# Recognizing an exposed strand of ribosomal protein eL31

The target is eL31, a protein of the large ribosomal subunit, here from an archaeon of the TACK group.

Target sequence: MSESKLDEIIFTVPLWKAYRTGRYRRAKKAILVLKEEILKRLKEDEGRIVIDQKLNQRIWARGIRKPPRKLLVKLRKQEDGKILVTLP

The binder is a nanobody, numbered sequentially along its chain rather than by an antibody convention.

Starting design: EVQLVESGGGVVQPGGSLRLSCAASGSTFIIDVAAWYRQAPGKQRELVALIQSDGATESADSVKGRFTISRVNAKDTVYLQMNSLRPEDTALYYCYMNLKGPRSYAPYWGQGTLVTVSS

Folding the sequences together gives this model.
């Protein structure tokens, strides 16, 4: 497959920037950081990131104050142009 | 330029074993994650197993207990030990690596190595 960089690629997304905010907002910030890092990696100006429910649950799994400091994700570009982000 | 070189594919009887290897040639990079994918004719490519930089592994349910991914840090080489092979494991197996360099962080794919399990 010589498809684009989005064809089911897997990589680690650093989320440590979420820890720069107050501890009771960290998990919410982690989701925003995740989206920002993905768009940055893909060199996209504007992209619609769709976060899978299980991935979202992983970010909240240890409570609002302790999101993962990094997360391994799988990306797939969907036919409608959205970028689906899942756990591998 | 980085190239992933796969080897170890071949023809084997059901119940047999094969060991696939994948080496990153000319690499000055650190492996962020390495994985094996496979694609059988007429089917979607699927993730078989992955290994992260800290050594953590995951495998697809269909191969769990039969396939083991490992790596040798000193060689930038990743292996897939395939045991108790079944006809449904017949596929083209691709190596994948996401490599971190000083100014790059990019995915690479091998060309694939064929595994055929048949009598």
């Amino acid at each position: 497959m010589s498809e684009s960089k989005l064809d089911e690629i897997i990589f680690t997304v650093p989320l440590w920037k979420a820890y720069r905010t107050g501890r009771y907002r960290r998990a919410k910030k982690a989701i925003l950081v995740l989206k920002e890092e993905i768009l940055k990696r893909l060199k996209e100006d504007e992209g619609r990131i769709v976060i899978d429910q299980k991935l979202n649950q992983r970010i909240w799994a240890r409570g609002i104050r302790k999101p993962p400091r990094k997360l391994l994700v799988k990306l797939r570009k969907q036919e409608d142009g959205k970028i689906l982000v899942t756990l591998p | 330029e980085v190239q992933l070189v796969e080897s170890g594919g071949g023809v084997v009887q059901p119940g047999g074993s094969l060991r696939l290897s994948c080496a990153a040639s000319g690499s000055t990079f650190i492996i962020d994650v390495a994985a094996w994918y496979r694609q059988a004719p007429g089917k979607q490519r699927e993730l078989v197993a992955l290994i992260q930089s800290d050594g953590a592994t995951e495998s697809a349910d269909s191969v769990k207990g039969r396939f083991t991914i490992s790596r040798v840090n000193a060689k930038d080489t990743v292996y897939l030990q395939m045991n108790s092979l079944r006809p449904e494991d017949t596929a083209l197996y691709y190596c994948y690596m996401n490599l971190k360099g000083p100014r790059s962080y990019a995915p690479y794919w091998g060309q694939g190595t064929l595994v055929t399990v048949s009598s």

The site centers on the target strand from Glu8 to Thr12. Ile10 lies with Leu72 and Pro88 on one flank, while Ile9 and Phe11 lie on the other, near the helical Arg41. The binder's Asp32, Tyr37, Tyr96 and Tyr105 hydrogen-bond to the strand's backbone, and its Val33, Leu50 and Gln52 cover the Leu72 flank.

All structures and binding outcomes here are computer predictions, not measurements. Each variant is built on the running best and compared with it.

## The strand edge and its flanks

For binding to the target, combining Asp32Asn, Tyr96Leu, Tyr105Asp and Pro107Tyr is predicted to be very harmful. No reliable pose emerges. The binder's Asp32 and Tyr105 normally hydrogen-bond to target Thr12, and its Tyr96 to the Ile10 backbone. Disturbing all three may loosen the hold on the strand, though no single mutation can be blamed.

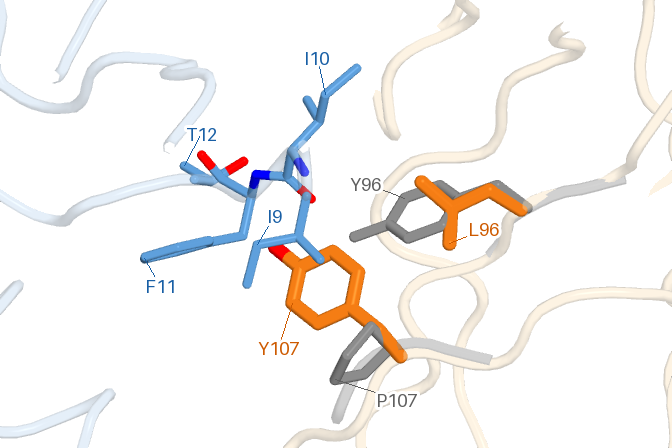
Pro107Tyr and Tyr96Leu are laid onto the earlier pose near target Ile9 to Thr12, with old side chains gray, new ones orange and target residues blue. Dashes in these pictures mark polar contacts in a single prediction; the text goes by what most predictions agree on, which may be fewer bonds.

With Val33Trp and Gln52Ile, the takeaway is that predicted binding deteriorates sharply. In the starting design, Val33 fits against target Ile10 and Leu72, and Gln52 also rests on Leu72. Tryptophan may be too bulky for the valine's space, but the variant has no dependable placement in which to check this.

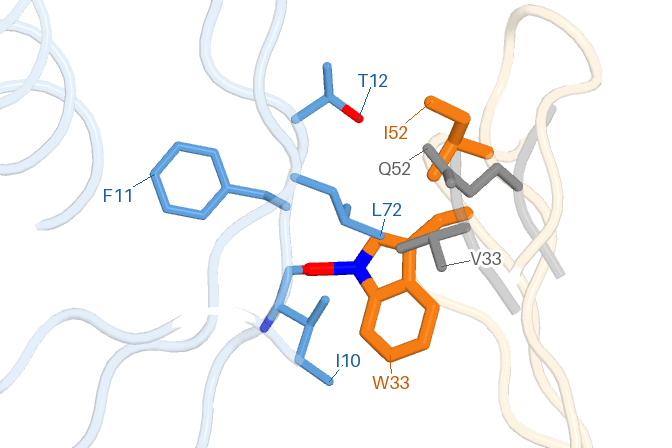
Val33Trp and Gln52Ile are shown with target Ile10, Phe11, Thr12 and Leu72.

Looking at Asp32Glu, Leu50Tyr, Tyr96Met and Tyr105Phe together, the computed verdict is neutral. Glu32 gives up the hydrogen bonds to target Thr12, while Tyr50 keeps the leucine's partners. Met96 retains only packing against target Ile10, whose backbone now bonds to binder Asn98. Phe105 loses its bond to Thr12 but adds target Pro14 to its contacts with Phe11 and Arg41. Gains plausibly offset losses, and the starting design remains the running best.

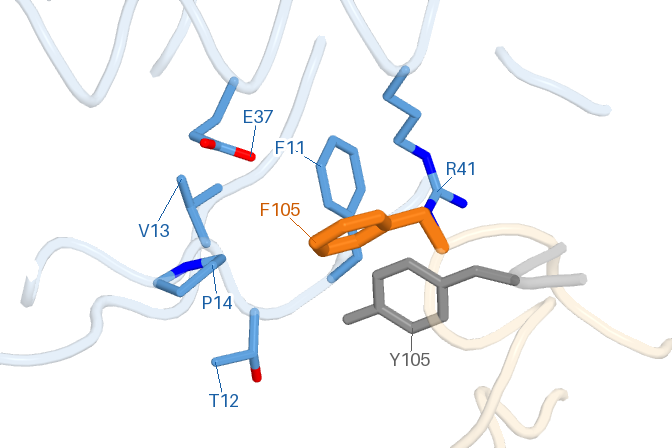
Tyr105Phe is shown with target Phe11, Thr12, Pro14 and Arg41.

Where Val33Ala, Tyr96Ile, Tyr105Glu and Pro107Phe are made, predicted affinity falls steeply, and the complex cannot be modelled with confidence. The mutations shrink the side chain against target Ile10 and Leu72 and remove two tyrosines that bond to the strand. Their separate effects are unknown.

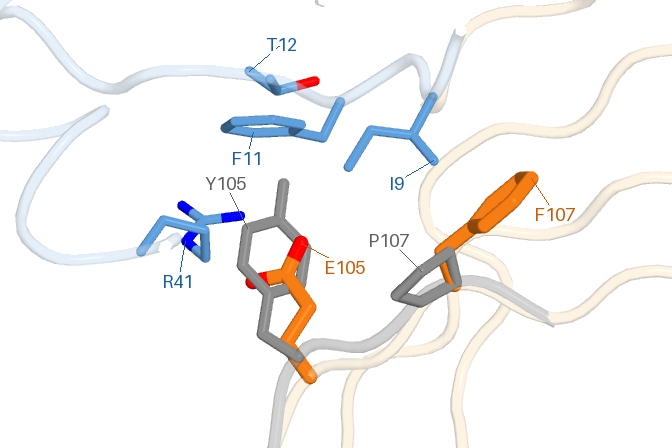
Tyr105Glu and Pro107Phe are laid onto the earlier pose beside target Ile9, Phe11, Thr12 and Arg41.

The combination of Gln52Glu, Tyr96Trp, Tyr105His and Pro107Lys is expected to do great harm to binding. The binder finds no convincing position. Charges arrive beside the target's nonpolar Leu72 and Ile9, and neither replacement ring reproduces a tyrosine's hydroxyl, so several causes are possible.

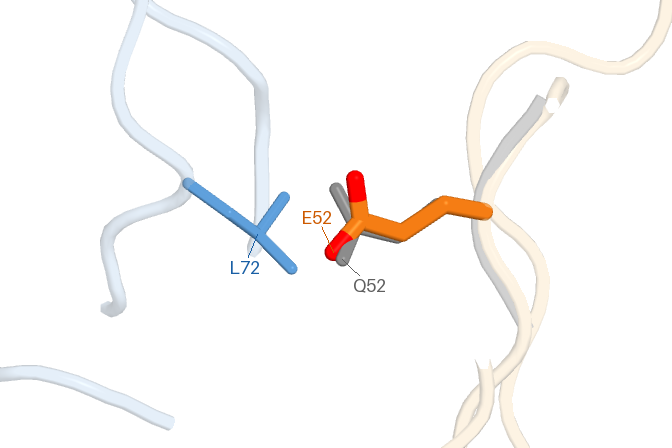
Gln52Glu is laid onto the earlier pose next to target Leu72.

For Asp32Tyr, Leu50Phe, Gln52Met and Tyr105Lys, the message is that modelled binding deteriorates badly. Both hydrogen-bonding partners of target Thr12 are replaced, and Lys105 would bring a positive charge toward target Arg41. With the pose uncertain, the two hydrophobic substitutions near Leu72 cannot be judged separately.

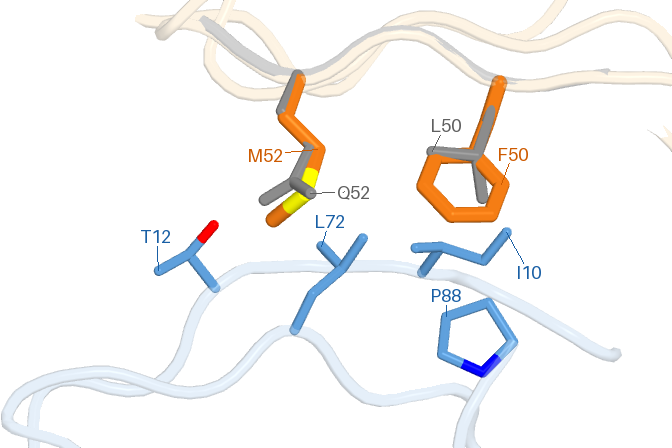
Leu50Phe and Gln52Met are laid onto the earlier pose with target Ile10, Thr12, Leu72 and Pro88.

On Tyr96Val with Tyr105Asn, the predicted verdict is strongly unfavorable. The original rings cover target Ile9, Ile10, Phe11 and Arg41. Two much shorter side chains probably cannot fill that space or reach the same backbone groups, and no credible complex results.

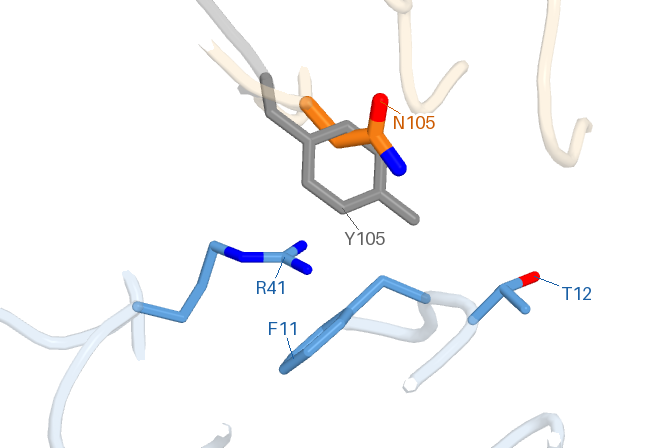
Tyr105Asn is laid onto the earlier pose near target Phe11, Thr12 and Arg41.

When Tyr96Met is paired with Pro107Glu, computed affinity drops a long way, leaving the pose unresolved. Met96 was tolerated earlier, which casts suspicion on replacing the rigid proline that grazes target Ile9 with a charged, flexible residue. However, methionine may also have depended on its earlier companion mutations.

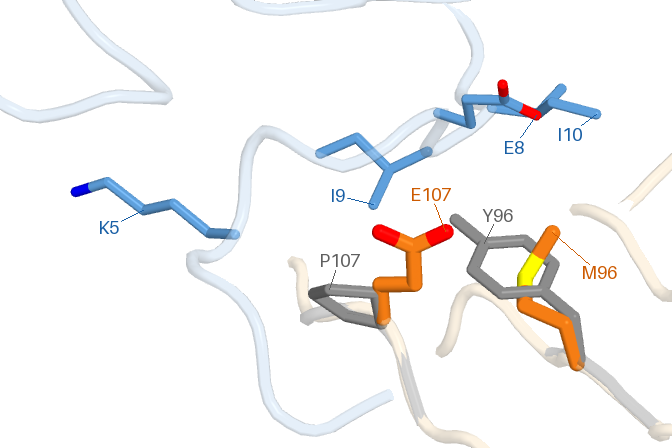
Tyr96Met and Pro107Glu are laid onto the earlier pose beside target Lys5, Glu8, Ile9 and Ile10.

## CDR3 and the Ile9–Phe11 flank

For binding, Lys100Ile alone is predicted to be severely harmful. The variant has no trustworthy pose, yet binder Lys100 makes no lasting contact with the target. The contacts do not explain this result, although an effect on the shape of CDR3 is conceivable.

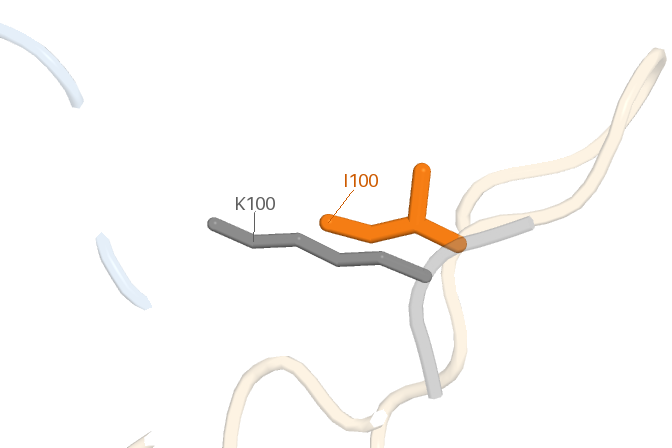
Lys100Ile is shown with no target residue near enough to draw.

The takeaway for Tyr96Val by itself is that predicted binding deteriorates greatly. Tyrosine lies against target Ile9 and Ile10 and hydrogen-bonds to the Ile10 backbone, whereas the valine variant cannot be placed reliably. Since the longer methionine was tolerated once, insufficient reach is a likelier cause than the missing hydroxyl alone. This mutation could also account for the earlier loss alongside Tyr105Asn.

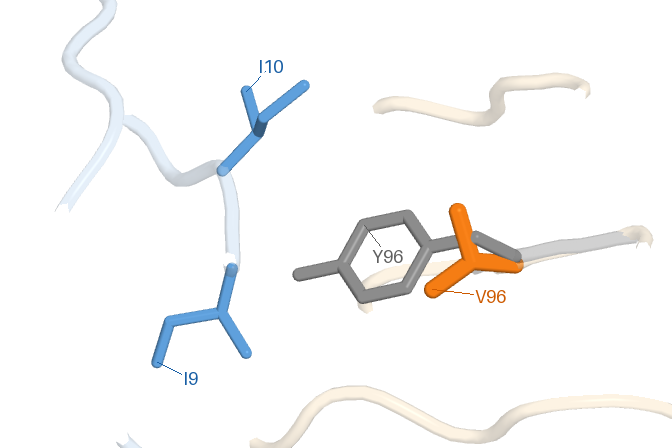
Tyr96Val is laid onto the earlier pose against target Ile9 and Ile10.

Looking at Asn98Tyr with Tyr105Phe, the modelled verdict is favorable. Asn98 only brushed the target, but Tyr98 lies against Ile9 and Phe11, a nonpolar surface well suited to a ring. Phe105 keeps target Arg41 while losing Phe11 and the bond to Thr12. The pose also shifts: binder Arg45 and Trp109 meet target Leu6, and binder Tyr37 trades its bond to the Glu8 backbone for one to the side chain. Added hydrophobic coverage may explain the gain, though neither mutation is isolated. Both enter the running best.

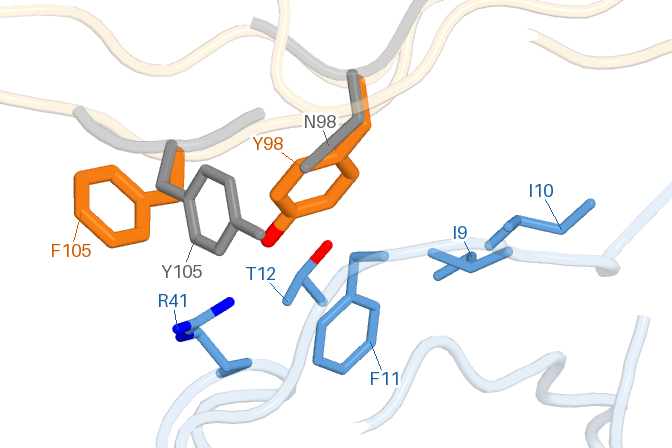
Asn98Tyr and Tyr105Phe are shown with target Ile9, Ile10, Phe11, Thr12 and Arg41.

## CDR1, CDR2 and the surface around Leu72

Where Leu50Trp is made, this binder's predicted affinity climbs. In the shifted pose, leucine reaches only target Leu72 and Pro88, while tryptophan spans Ile10 as well. The broad indole seems to cover this hydrophobic patch more fully. Binder Tyr37 returns to the Glu8 backbone, and the contacts with target Leu6 disappear. Trp50 is carried forward.

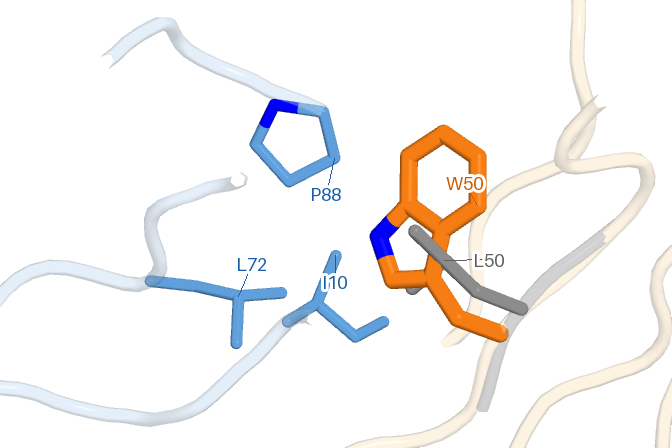
Leu50Trp is shown against target Ile10, Leu72 and Pro88.

For binding to the target, Ile30Ser is computed to be inconsequential. Neither side chain holds a steady contact. A salt bridge appears elsewhere, between binder Asp54 and target Lys70, without any evident benefit, and the mutation is not kept.

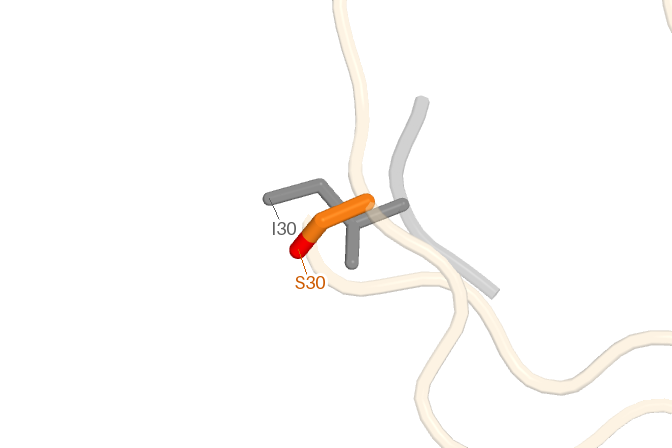
Ile30Ser is shown with no target residue within drawing range.

With Asp32His, the lesson is that expected binding deteriorates drastically. Aspartate sits against target Thr12 and hydrogen-bonds to both its backbone and its side chain, while the histidine variant yields no dependable complex. Glutamate was tolerated in combination despite losing those bonds, so the ring's bulk or the missing negative charge may matter too.

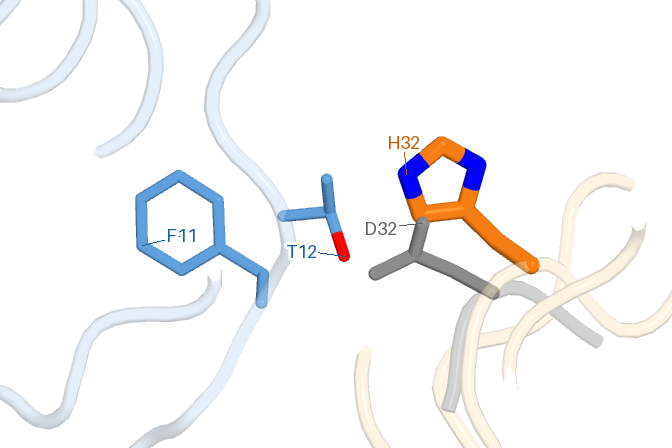
Asp32His is shown beside target Phe11 and Thr12.

For Asp54Leu, the predicted verdict is neutral. Both side chains merely skim target Lys70, suggesting that charge pairing at this edge contributes little. Binder Phe105 also loses its contact with target Arg41. The running best is unchanged.

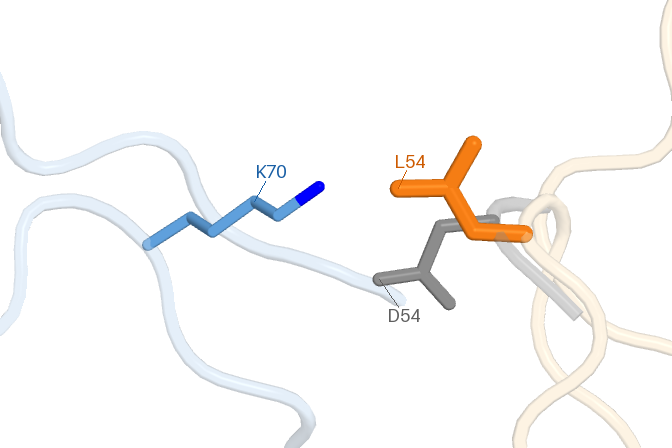
Asp54Leu is shown near target Lys70.

## The approach to Phe11 and Arg41

Where Tyr96Phe and Tyr98Met are made, modelled affinity is preserved. Phe96 still covers target Ile9 and Ile10 without the backbone hydrogen bond. Met98 takes over the contact with target Phe11, which binder Phe105 now also reaches. Nonpolar bulk appears to matter more here than either hydroxyl, but with no gain, both tyrosines stay.

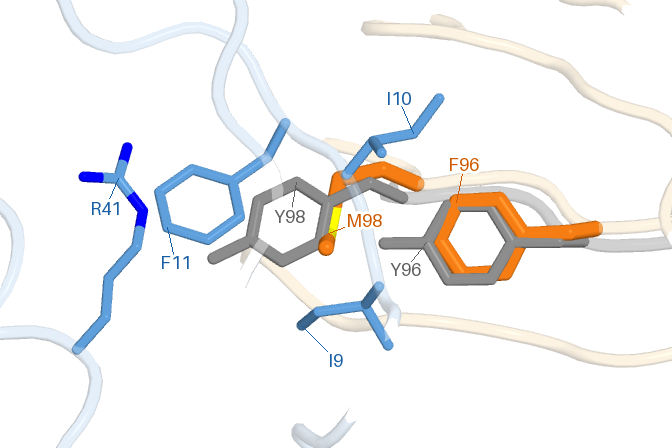
Tyr96Phe and Tyr98Met are shown with target Ile9, Ile10, Phe11 and Arg41.

Together, Asp32Phe, Trp50Tyr, Tyr96Arg and Tyr98Trp are predicted to be highly damaging to binding. No well-defined pose survives. A ring again replaces the aspartate at target Thr12, and a charged side chain faces target Ile9 and Ile10. Either could be responsible, as could the altered ring sizes at binder positions 50 and 98.

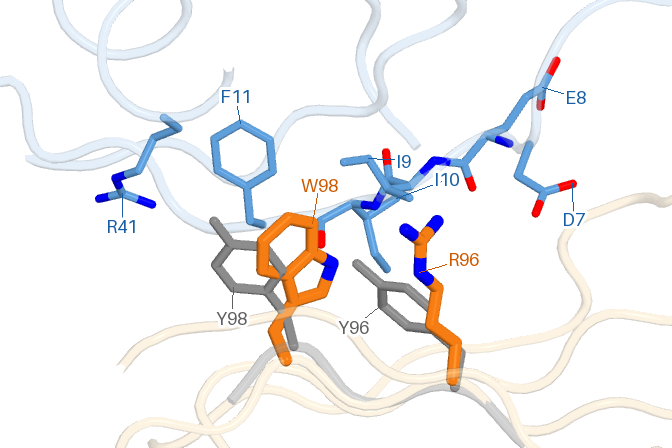
Tyr98Trp and Tyr96Arg are laid onto the earlier pose near target Ile9, Ile10, Phe11 and Arg41.

The takeaway for Asp54Asn, Ser104Arg, Phe105Glu and Ala106Ser is that predicted binding improves. Phe105 rested against target Arg41, whereas Glu105 forms a salt bridge with it. Asn54, Arg104 and Ser106 make no persistent target contact. The charge pair is the most visible explanation, though it is never tested alone. Glu105 also appeared in an earlier variant that fared much worse, one that lacked Tyr96 and Tyr98, so its value may depend on the surrounding packing. All four mutations are kept.

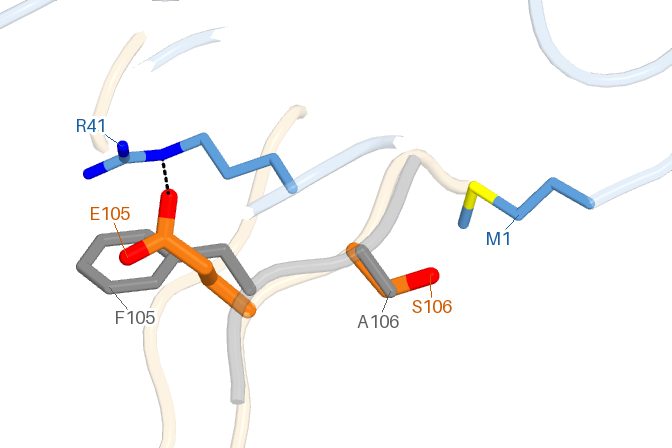
Phe105Glu and Ala106Ser are shown with target Met1 and Arg41.

## The assembled interface

This last variant is the overall best, carrying Leu50Trp, Asp54Asn, Asn98Tyr, Ser104Arg, Tyr105Glu and Ala106Ser relative to the start. It is predicted to bind far better than the starting design, although its interface is modelled with only moderate confidence.

Final design: EVQLVESGGGVVQPGGSLRLSCAASGSTFIIDVAAWYRQAPGKQRELVAWIQSNGATESADSVKGRFTISRVNAKDTVYLQMNSLRPEDTALYYCYMYLKGPRRESPYWGQGTLVTVSS

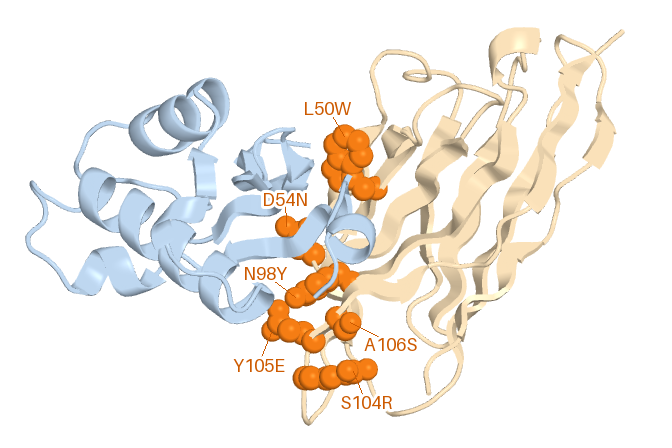
The final complex is shown with the target pale blue, the binder pale orange and side chains that differ from the start as orange spheres.

The predictions favor a binder that hydrogen-bonds along the exposed strand and covers both hydrophobic flanks. Binder Asp32, Tyr37 and Tyr96 supply the bonds to target Thr12, Glu8 and Ile10. On one flank, binder Trp50 provides a broad ring over target Ile10 and Pro88, supported by Leu47, while Val33 and Gln52 cover Leu72. On the other, binder positions 96 and 98 suit aromatic or long nonpolar side chains against target Ile9 and Phe11. With that packing in place, glutamate at binder position 105 can pair with target Arg41.

The predictions argue against a short, branched side chain at binder position 96, a ring at position 32, and isoleucine in place of Lys100. Replacing Val33 or Pro107 also warrants caution, though the evidence comes only from combined mutations. The changes tested singly at binder positions 30 and 54, away from the center of the site, make little predicted difference.